# Fitting a minibinder to the surface of YgbJ

The surface we are looking at belongs to YgbJ, a protein from Enterobacteriaceae. It combines an extended stretch at the start of the chain, whose backbone is open to hydrogen bonding, with a nearby helix that displays an arginine and several nonpolar side chains. A 90-residue minibinder covers both.

Here is the target: MMDVPLGRTSANAITGTLLLLAGGTAEQVERATPILMAMGSELINAGGPGMGIRVKLINNYMSIALNALSAEAAVLCEALNLPFDVAVKVMSGTAAGKGHFTTSWSNKVLSGDLSPAFMIDLAHKDLGIALDVANQLHVPMPLGAASREVYSQARAAGRGRQDWSAILEQVRVSAGMTAKVKM

And here is the starting binder: SDDNVLPVRIPRDALSVDESLALLRRWSAAIGRKVYGGADATVVLDESAATRDVPGAVRATIRKDGRVVAVLDIYLNREGSSTLIIRIYK

In silico complex, binder last:
Amino acid sequence: MMDVPLGRTSANAITGTLLLLAGGTAEQVERATPILMAMGSELINAGGPGMGIRVKLINNYMSIALNALSAEAAVLCEALNLPFDVAVKVMSGTAAGKGHFTTSWSNKVLSGDLSPAFMIDLAHKDLGIALDVANQLHVPMPLGAASREVYSQARAAGRGRQDWSAILEQVRVSAGMTAKVKM
Amino acid sequence: SDDNVLPVRIPRDALSVDESLALLRRWSAAIGRKVYGGADATVVLDESAATRDVPGAVRATIRKDGRVVAVLDIYLNREGSSTLIIRIYK
């Protein structure tokens, strides 16, 4: 069996613009490629059986932890009275800003829509899997552990079925500010 | 054996039944057109895969000249996740 984790969202599935992270033998990848390319816009051979899942694990950890970090940065930006569009314009030209501000947030929390492309409950679960694997391999992940607790706070507040960009709203509330998007 | 089948597993986030039907209709049409030069596809709710806690799988079957060439299954898991399995026949 060949595993092919997805690198993008359900909206990309509809448009045929998915990123596919294939882990299999060269023969398996060659046989599956025409079918997978009809479903997605890009296929990356991750090296061998199980390697697609491993790459997805790492990318998920990075993305889910970055979402929590980005929410902290955005709320700090707000507390400093820095216009967020100005901050994002500057940061997008750097490694720090090439992420959620202009992608997963644009059509979700920043547009007043908390309907899930990727639920907070599932992000919390996926980060938990990465932490468990890291623990078994003796890889310390203090930033991952702290980030999962941000998702735990959002789940305790009833946001588990909201889009993961709603972490911004949770961090805003945790800082004593008023949420901008209704639950 | 199983030389006629290459199972491909694609883990998915939670999908509703309606979303799964829509995705499989789009994917099976694209696969039929782009890979098989035109093919017939059927998309159904397969309740034979049902467990006590989940309704089952949504299945697309792709046929070329009456022969099954691919099957796509989305399994709808109780915890709010889903799993896509693609079977590719020789």

Every structure and effect we discuss is a computed prediction, and none has been measured.

At the outset, the binder's first strand pairs with target M2 and V4. Its fifth strand and first helix meet the target helix from R31 to M39, and that binder helix also reaches target A13 and I14. Each trial mutates the best design so far and is compared with it.

## The rim of the interface

We begin with A14I, at a binder loop alanine that has no steady contact with the target. The variant ranks about the same. The isoleucine reaches target P116, A117 and M119, but this extra patch apparently adds little, and we keep the starting design.

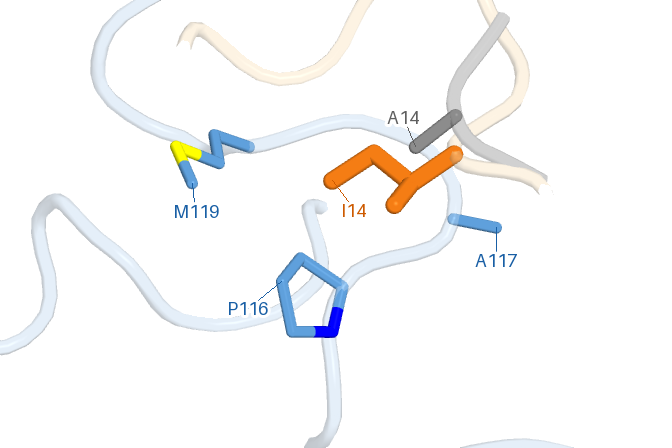
A14I is shown with the old binder laid onto the new pose, the old side chain gray, the new one orange, and target P116, A117 and M119 blue. Here and below, any dashes link polar atoms that lie close in one sampled model; the description keeps to bonds found in a majority of the models.

Next, D3P replaces a binder loop aspartate that only grazes target R31. This is a better predicted binder, and it becomes the best design so far. Proline also just brushes that arginine, while binder Y36 and I86 gain contact with target I35. Perhaps it steadies the backbone leading into the first strand.

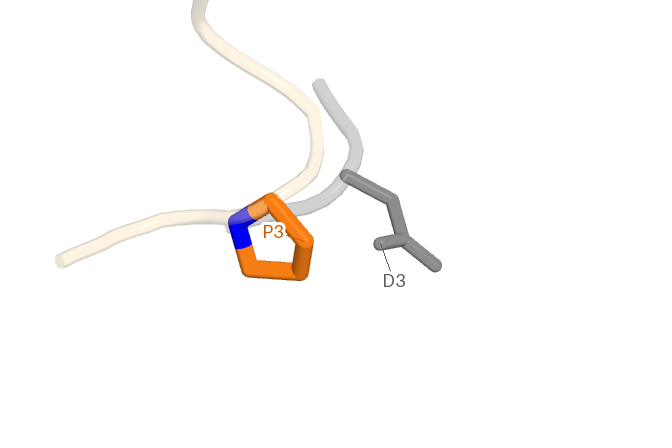
D3P is shown with no target residue close enough to draw.

V44R changes a second-strand valine that makes no lasting target contact. Predicted binding is essentially unchanged, so the valine stays. The arginine finds no partner on the target either, although binder W27 gains contacts with target L18 and the backbone of M39.

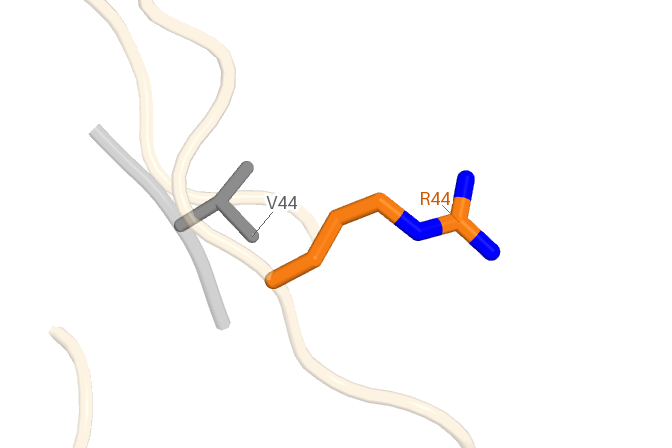
V44R appears alone, with no target residue nearby.

In the fifth strand, Y89R replaces a tyrosine that lightly touches target R31. The design ranks far lower and is set aside. No reliable bound arrangement emerges. Repulsion between the arginines is possible, as is lost support for the binder's fold.

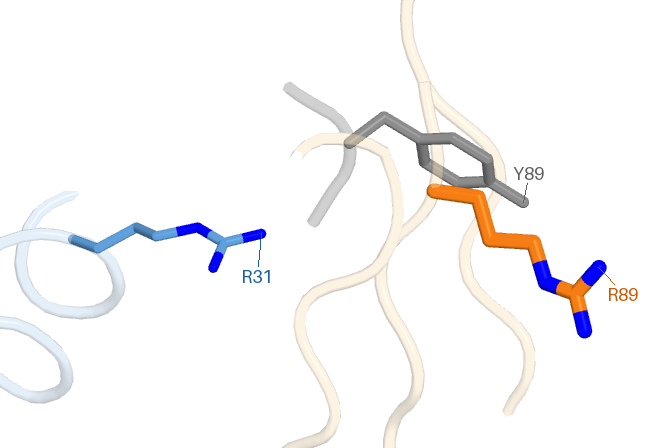
Y89R is shown with target R31.

Now consider V44R/T83D, at strand and loop positions that both lack steady target contacts. The pair is expected to enhance affinity, and we carry both forward. Neither new residue engages the target, though binder W27 again meets target L18. Since V44R alone is neutral, T83D seems to matter, alone or with its partner, but the contacts do not explain how.

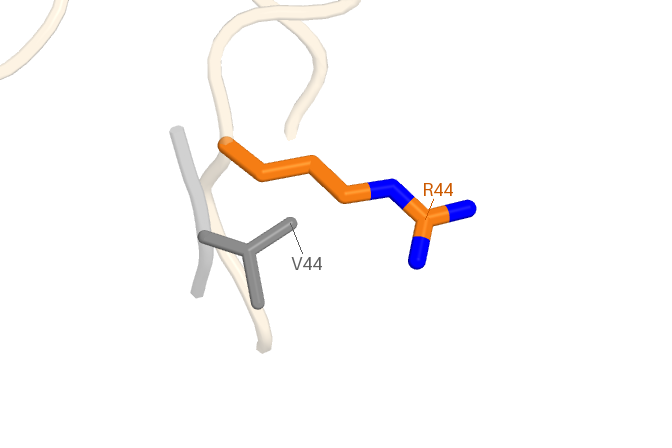
V44R, from the pair V44R/T83D, has no target residue near enough to draw.

## Around the target helix

P11F/V35W changes a loop proline resting on target P5 and a helix valine against target P34 and I35. The result is a poorer predicted binder, and neither mutation is kept. The phenylalanine adds contacts with target D3 and I53, and each new residue gains a hydrogen bond to the target's backbone. However, binder R9 loses its salt bridge to target D3. Added bulk or a looser loop may be responsible; we cannot separate the two mutations.

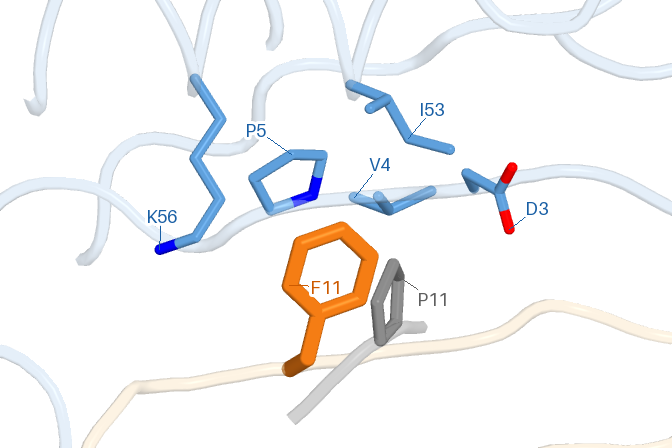
P11F is shown among target D3, V4, P5, I53 and K56.

L23V/I88T alters a helix leucine touching target A13 and a fifth-strand isoleucine lying against target A32 and I35, its backbone hydrogen-bonded to R31. This variant is predicted to bind more weakly, so we drop it. The binder sits differently: valine still meets target A13, while threonine hydrogen-bonds to target R31 but loses I35. Reduced nonpolar packing is a plausible cause, though either mutation could contribute.

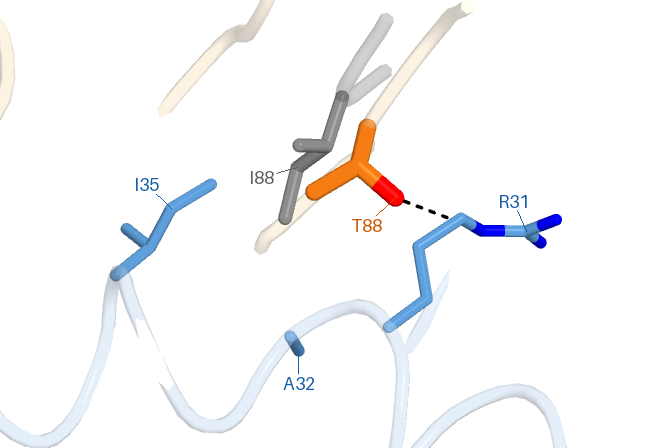
I88T is shown beside target R31, A32 and I35.

I88W changes that same isoleucine alone, at its seat on target A32 and I35. It is expected to reduce affinity sharply, and isoleucine stays. The binder can no longer be placed with confidence, which suggests that the indole is too large for this site.

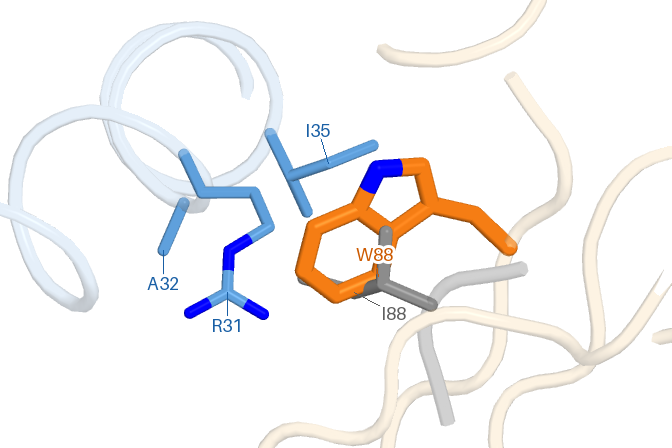
I88W is drawn with target R31, A32 and I35.

## The binder's first strand

L6P replaces a binder leucine nestled against target M2, Q28 and R31. It ranks far lower and is discarded. The binder shifts, the proline touches only target M1 and Q28, and binder N4 loses its backbone hydrogen bond to target R31. Proline lacks leucine's reach and probably distorts the strand as well.

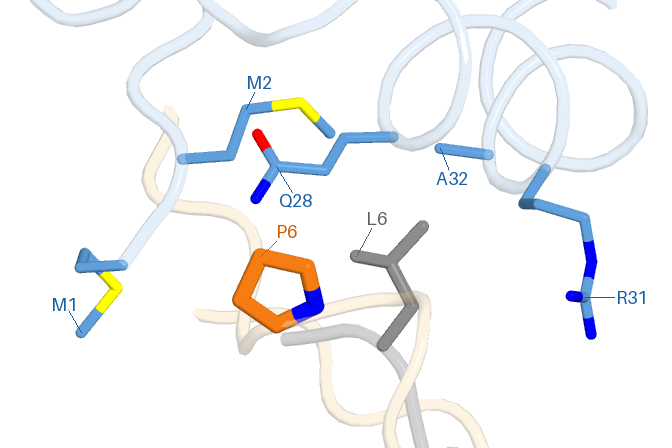
L6P is shown with target M1, M2, Q28, R31 and A32.

Further along, R9F replaces an arginine that lies against target M1 and forms a salt bridge with target D3. The variant is predicted to bind more tightly and becomes the best design so far. Phenylalanine gives up the salt bridge, preserves the contact with target M1 and the backbone pairing with M2 and V4, and adds target I53. Covering nonpolar surface seems to be worth more here than pairing charges.

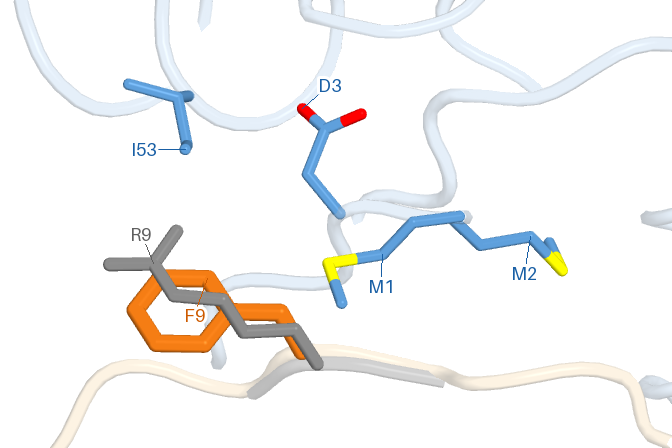
R9F is shown with target M1, M2, D3 and I53.

## The fifth strand and the binder's tail

K90N changes the binder's terminal lysine, which rests against target R31 despite their like charges. The ranking hardly moves, so lysine remains. Asparagine removes the repulsion and hydrogen-bonds to that arginine, but such interactions may count for little at a mobile chain end.

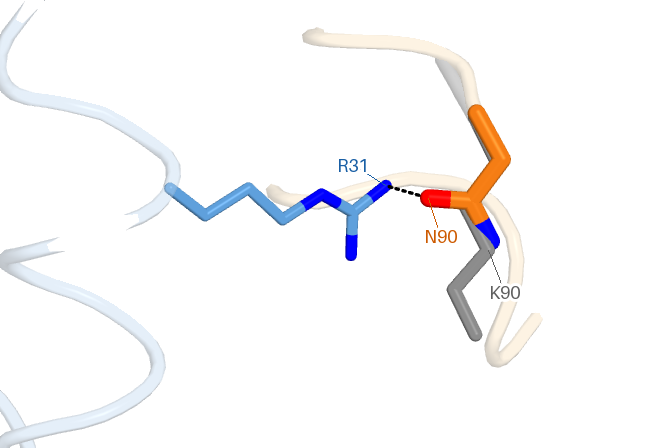
K90N is shown next to target R31.

I86S replaces a fifth-strand isoleucine in contact with target I35 and M39. We get a far poorer predicted binder and leave it behind. Serine holds no steady target contact, and is presumably too short and polar to cover this greasy patch.

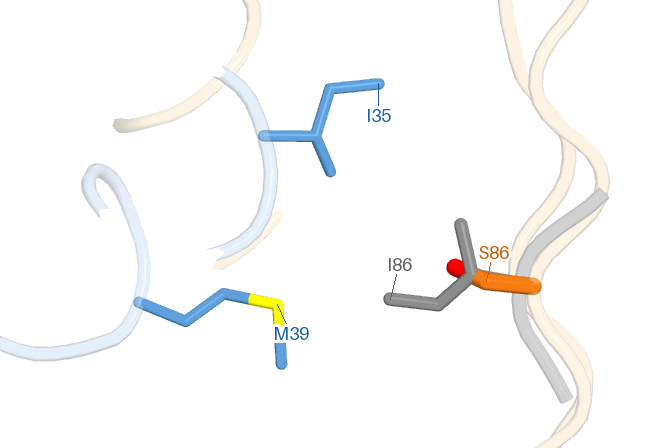
I86S is shown with target I35 and M39.

I86H puts histidine in place of that isoleucine, opposite the same two residues. It is predicted to bind much more weakly and is also rejected. Histidine reaches target I35 but misses M39, while binder I10 loses target V4 and binder D13 loses target L122. Together, the two substitutions suggest that this position needs nonpolar character as well as size.

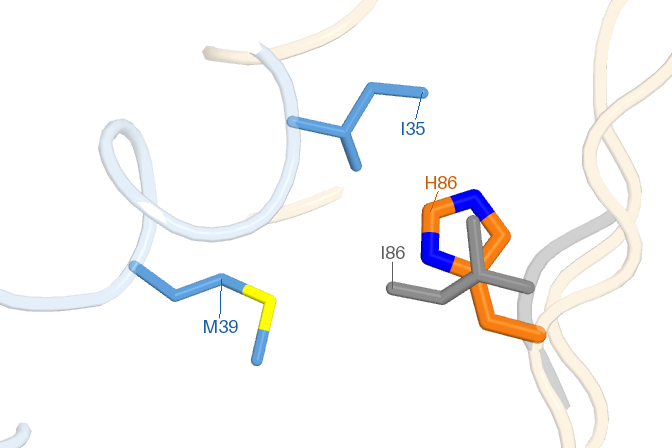
I86H is drawn with target I35 and M39.

## The strands and an adjoining loop

Just beyond the first strand, P11A replaces the proline that sits on target P5. A large reduction in affinity is expected, so proline is retained. Alanine makes no stable contact, and binder F9 loses target I53, among other changes. The ring may both pack and hold the loop in shape, a reading consistent with P11F/V35W.

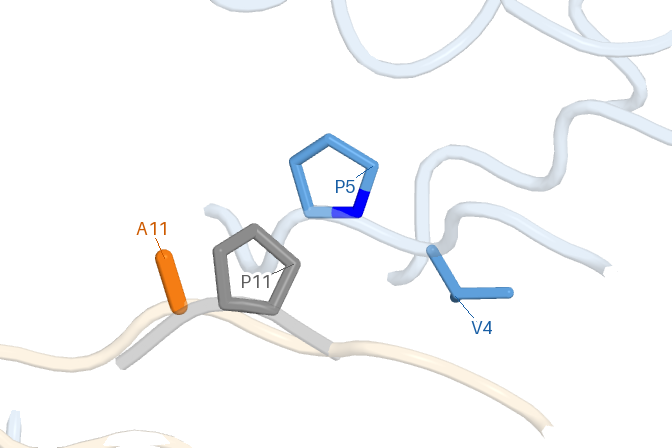
P11A is shown with target V4 and P5.

With I88Y, we return to the isoleucine on target A32 and I35. The design ranks far lower and is not kept. Tyrosine retains only target I35, the binder shifts, and the backbone hydrogen bonds from binder positions 4 and 88 to target R31 disappear. As with tryptophan, an aromatic ring seems too bulky.

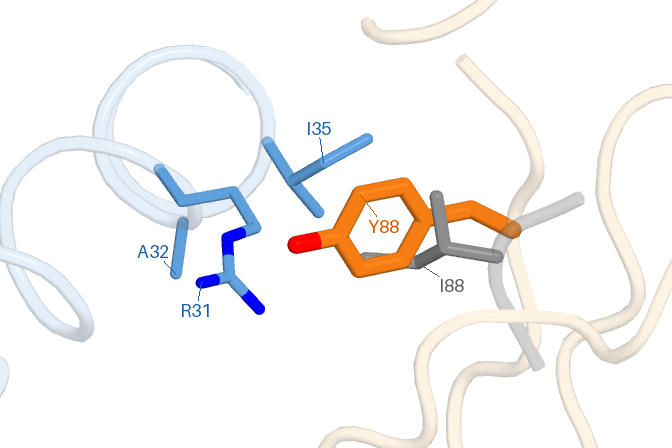
I88Y is shown with target R31, A32 and I35, the old binder laid onto the new pose.

L6H exchanges the binder leucine that contacts target M2, Q28 and R31. This is a much poorer predicted binder, and leucine stays. Histidine keeps those neighbors, adds target A32 and hydrogen-bonds to the backbone of target Q28. Yet binder N4 and I88 lose their hydrogen bonds to target R31, and binder P7 loses its pairing with target M2. Like proline, histidine appears to unsettle the surrounding backbone interactions.

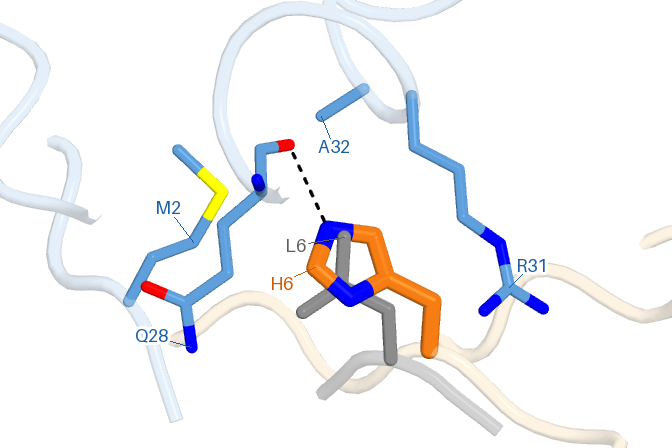
L6H is shown among target M2, Q28, R31 and A32.

## The whole interface

The best design overall carries D3P/R9F/V44R/T83D and ranks far higher than the start.

Its sequence is: SDPNVLPVFIPRDALSVDESLALLRRWSAAIGRKVYGGADATVRLDESAATRDVPGAVRATIRKDGRVVAVLDIYLNREGSSDLIIRIYK

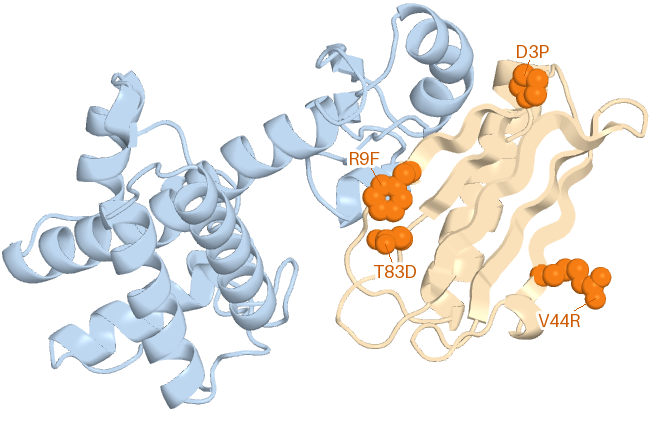
The final complex shows the target in pale blue and the binder in pale orange, with side chains that differ from the start as orange spheres.

So what does YgbJ want from a binder? Along the target helix, the predictions favor medium-sized aliphatic side chains: binder L6 against target Q28 and R31, binder I88 against A32 and I35, and binder I86 against I35 and M39. They also favor intact hydrogen bonds from the binder's backbone to target R31.

Along the target's extended stretch, they favor backbone pairing with M2 and V4, phenylalanine at binder position 9 covering target M1 and I53, and proline at position 11 on target P5. At the periphery, binder P3 and the R44/D83 pair help for less certain reasons.

The predictions argue against polar residues at binder position 86, large aromatics at 88, proline or histidine at 6, alanine at 11 and arginine at 89. Extra contacts alone are not enough, and the favored designs keep the existing nonpolar fit and backbone hydrogen bonds in place.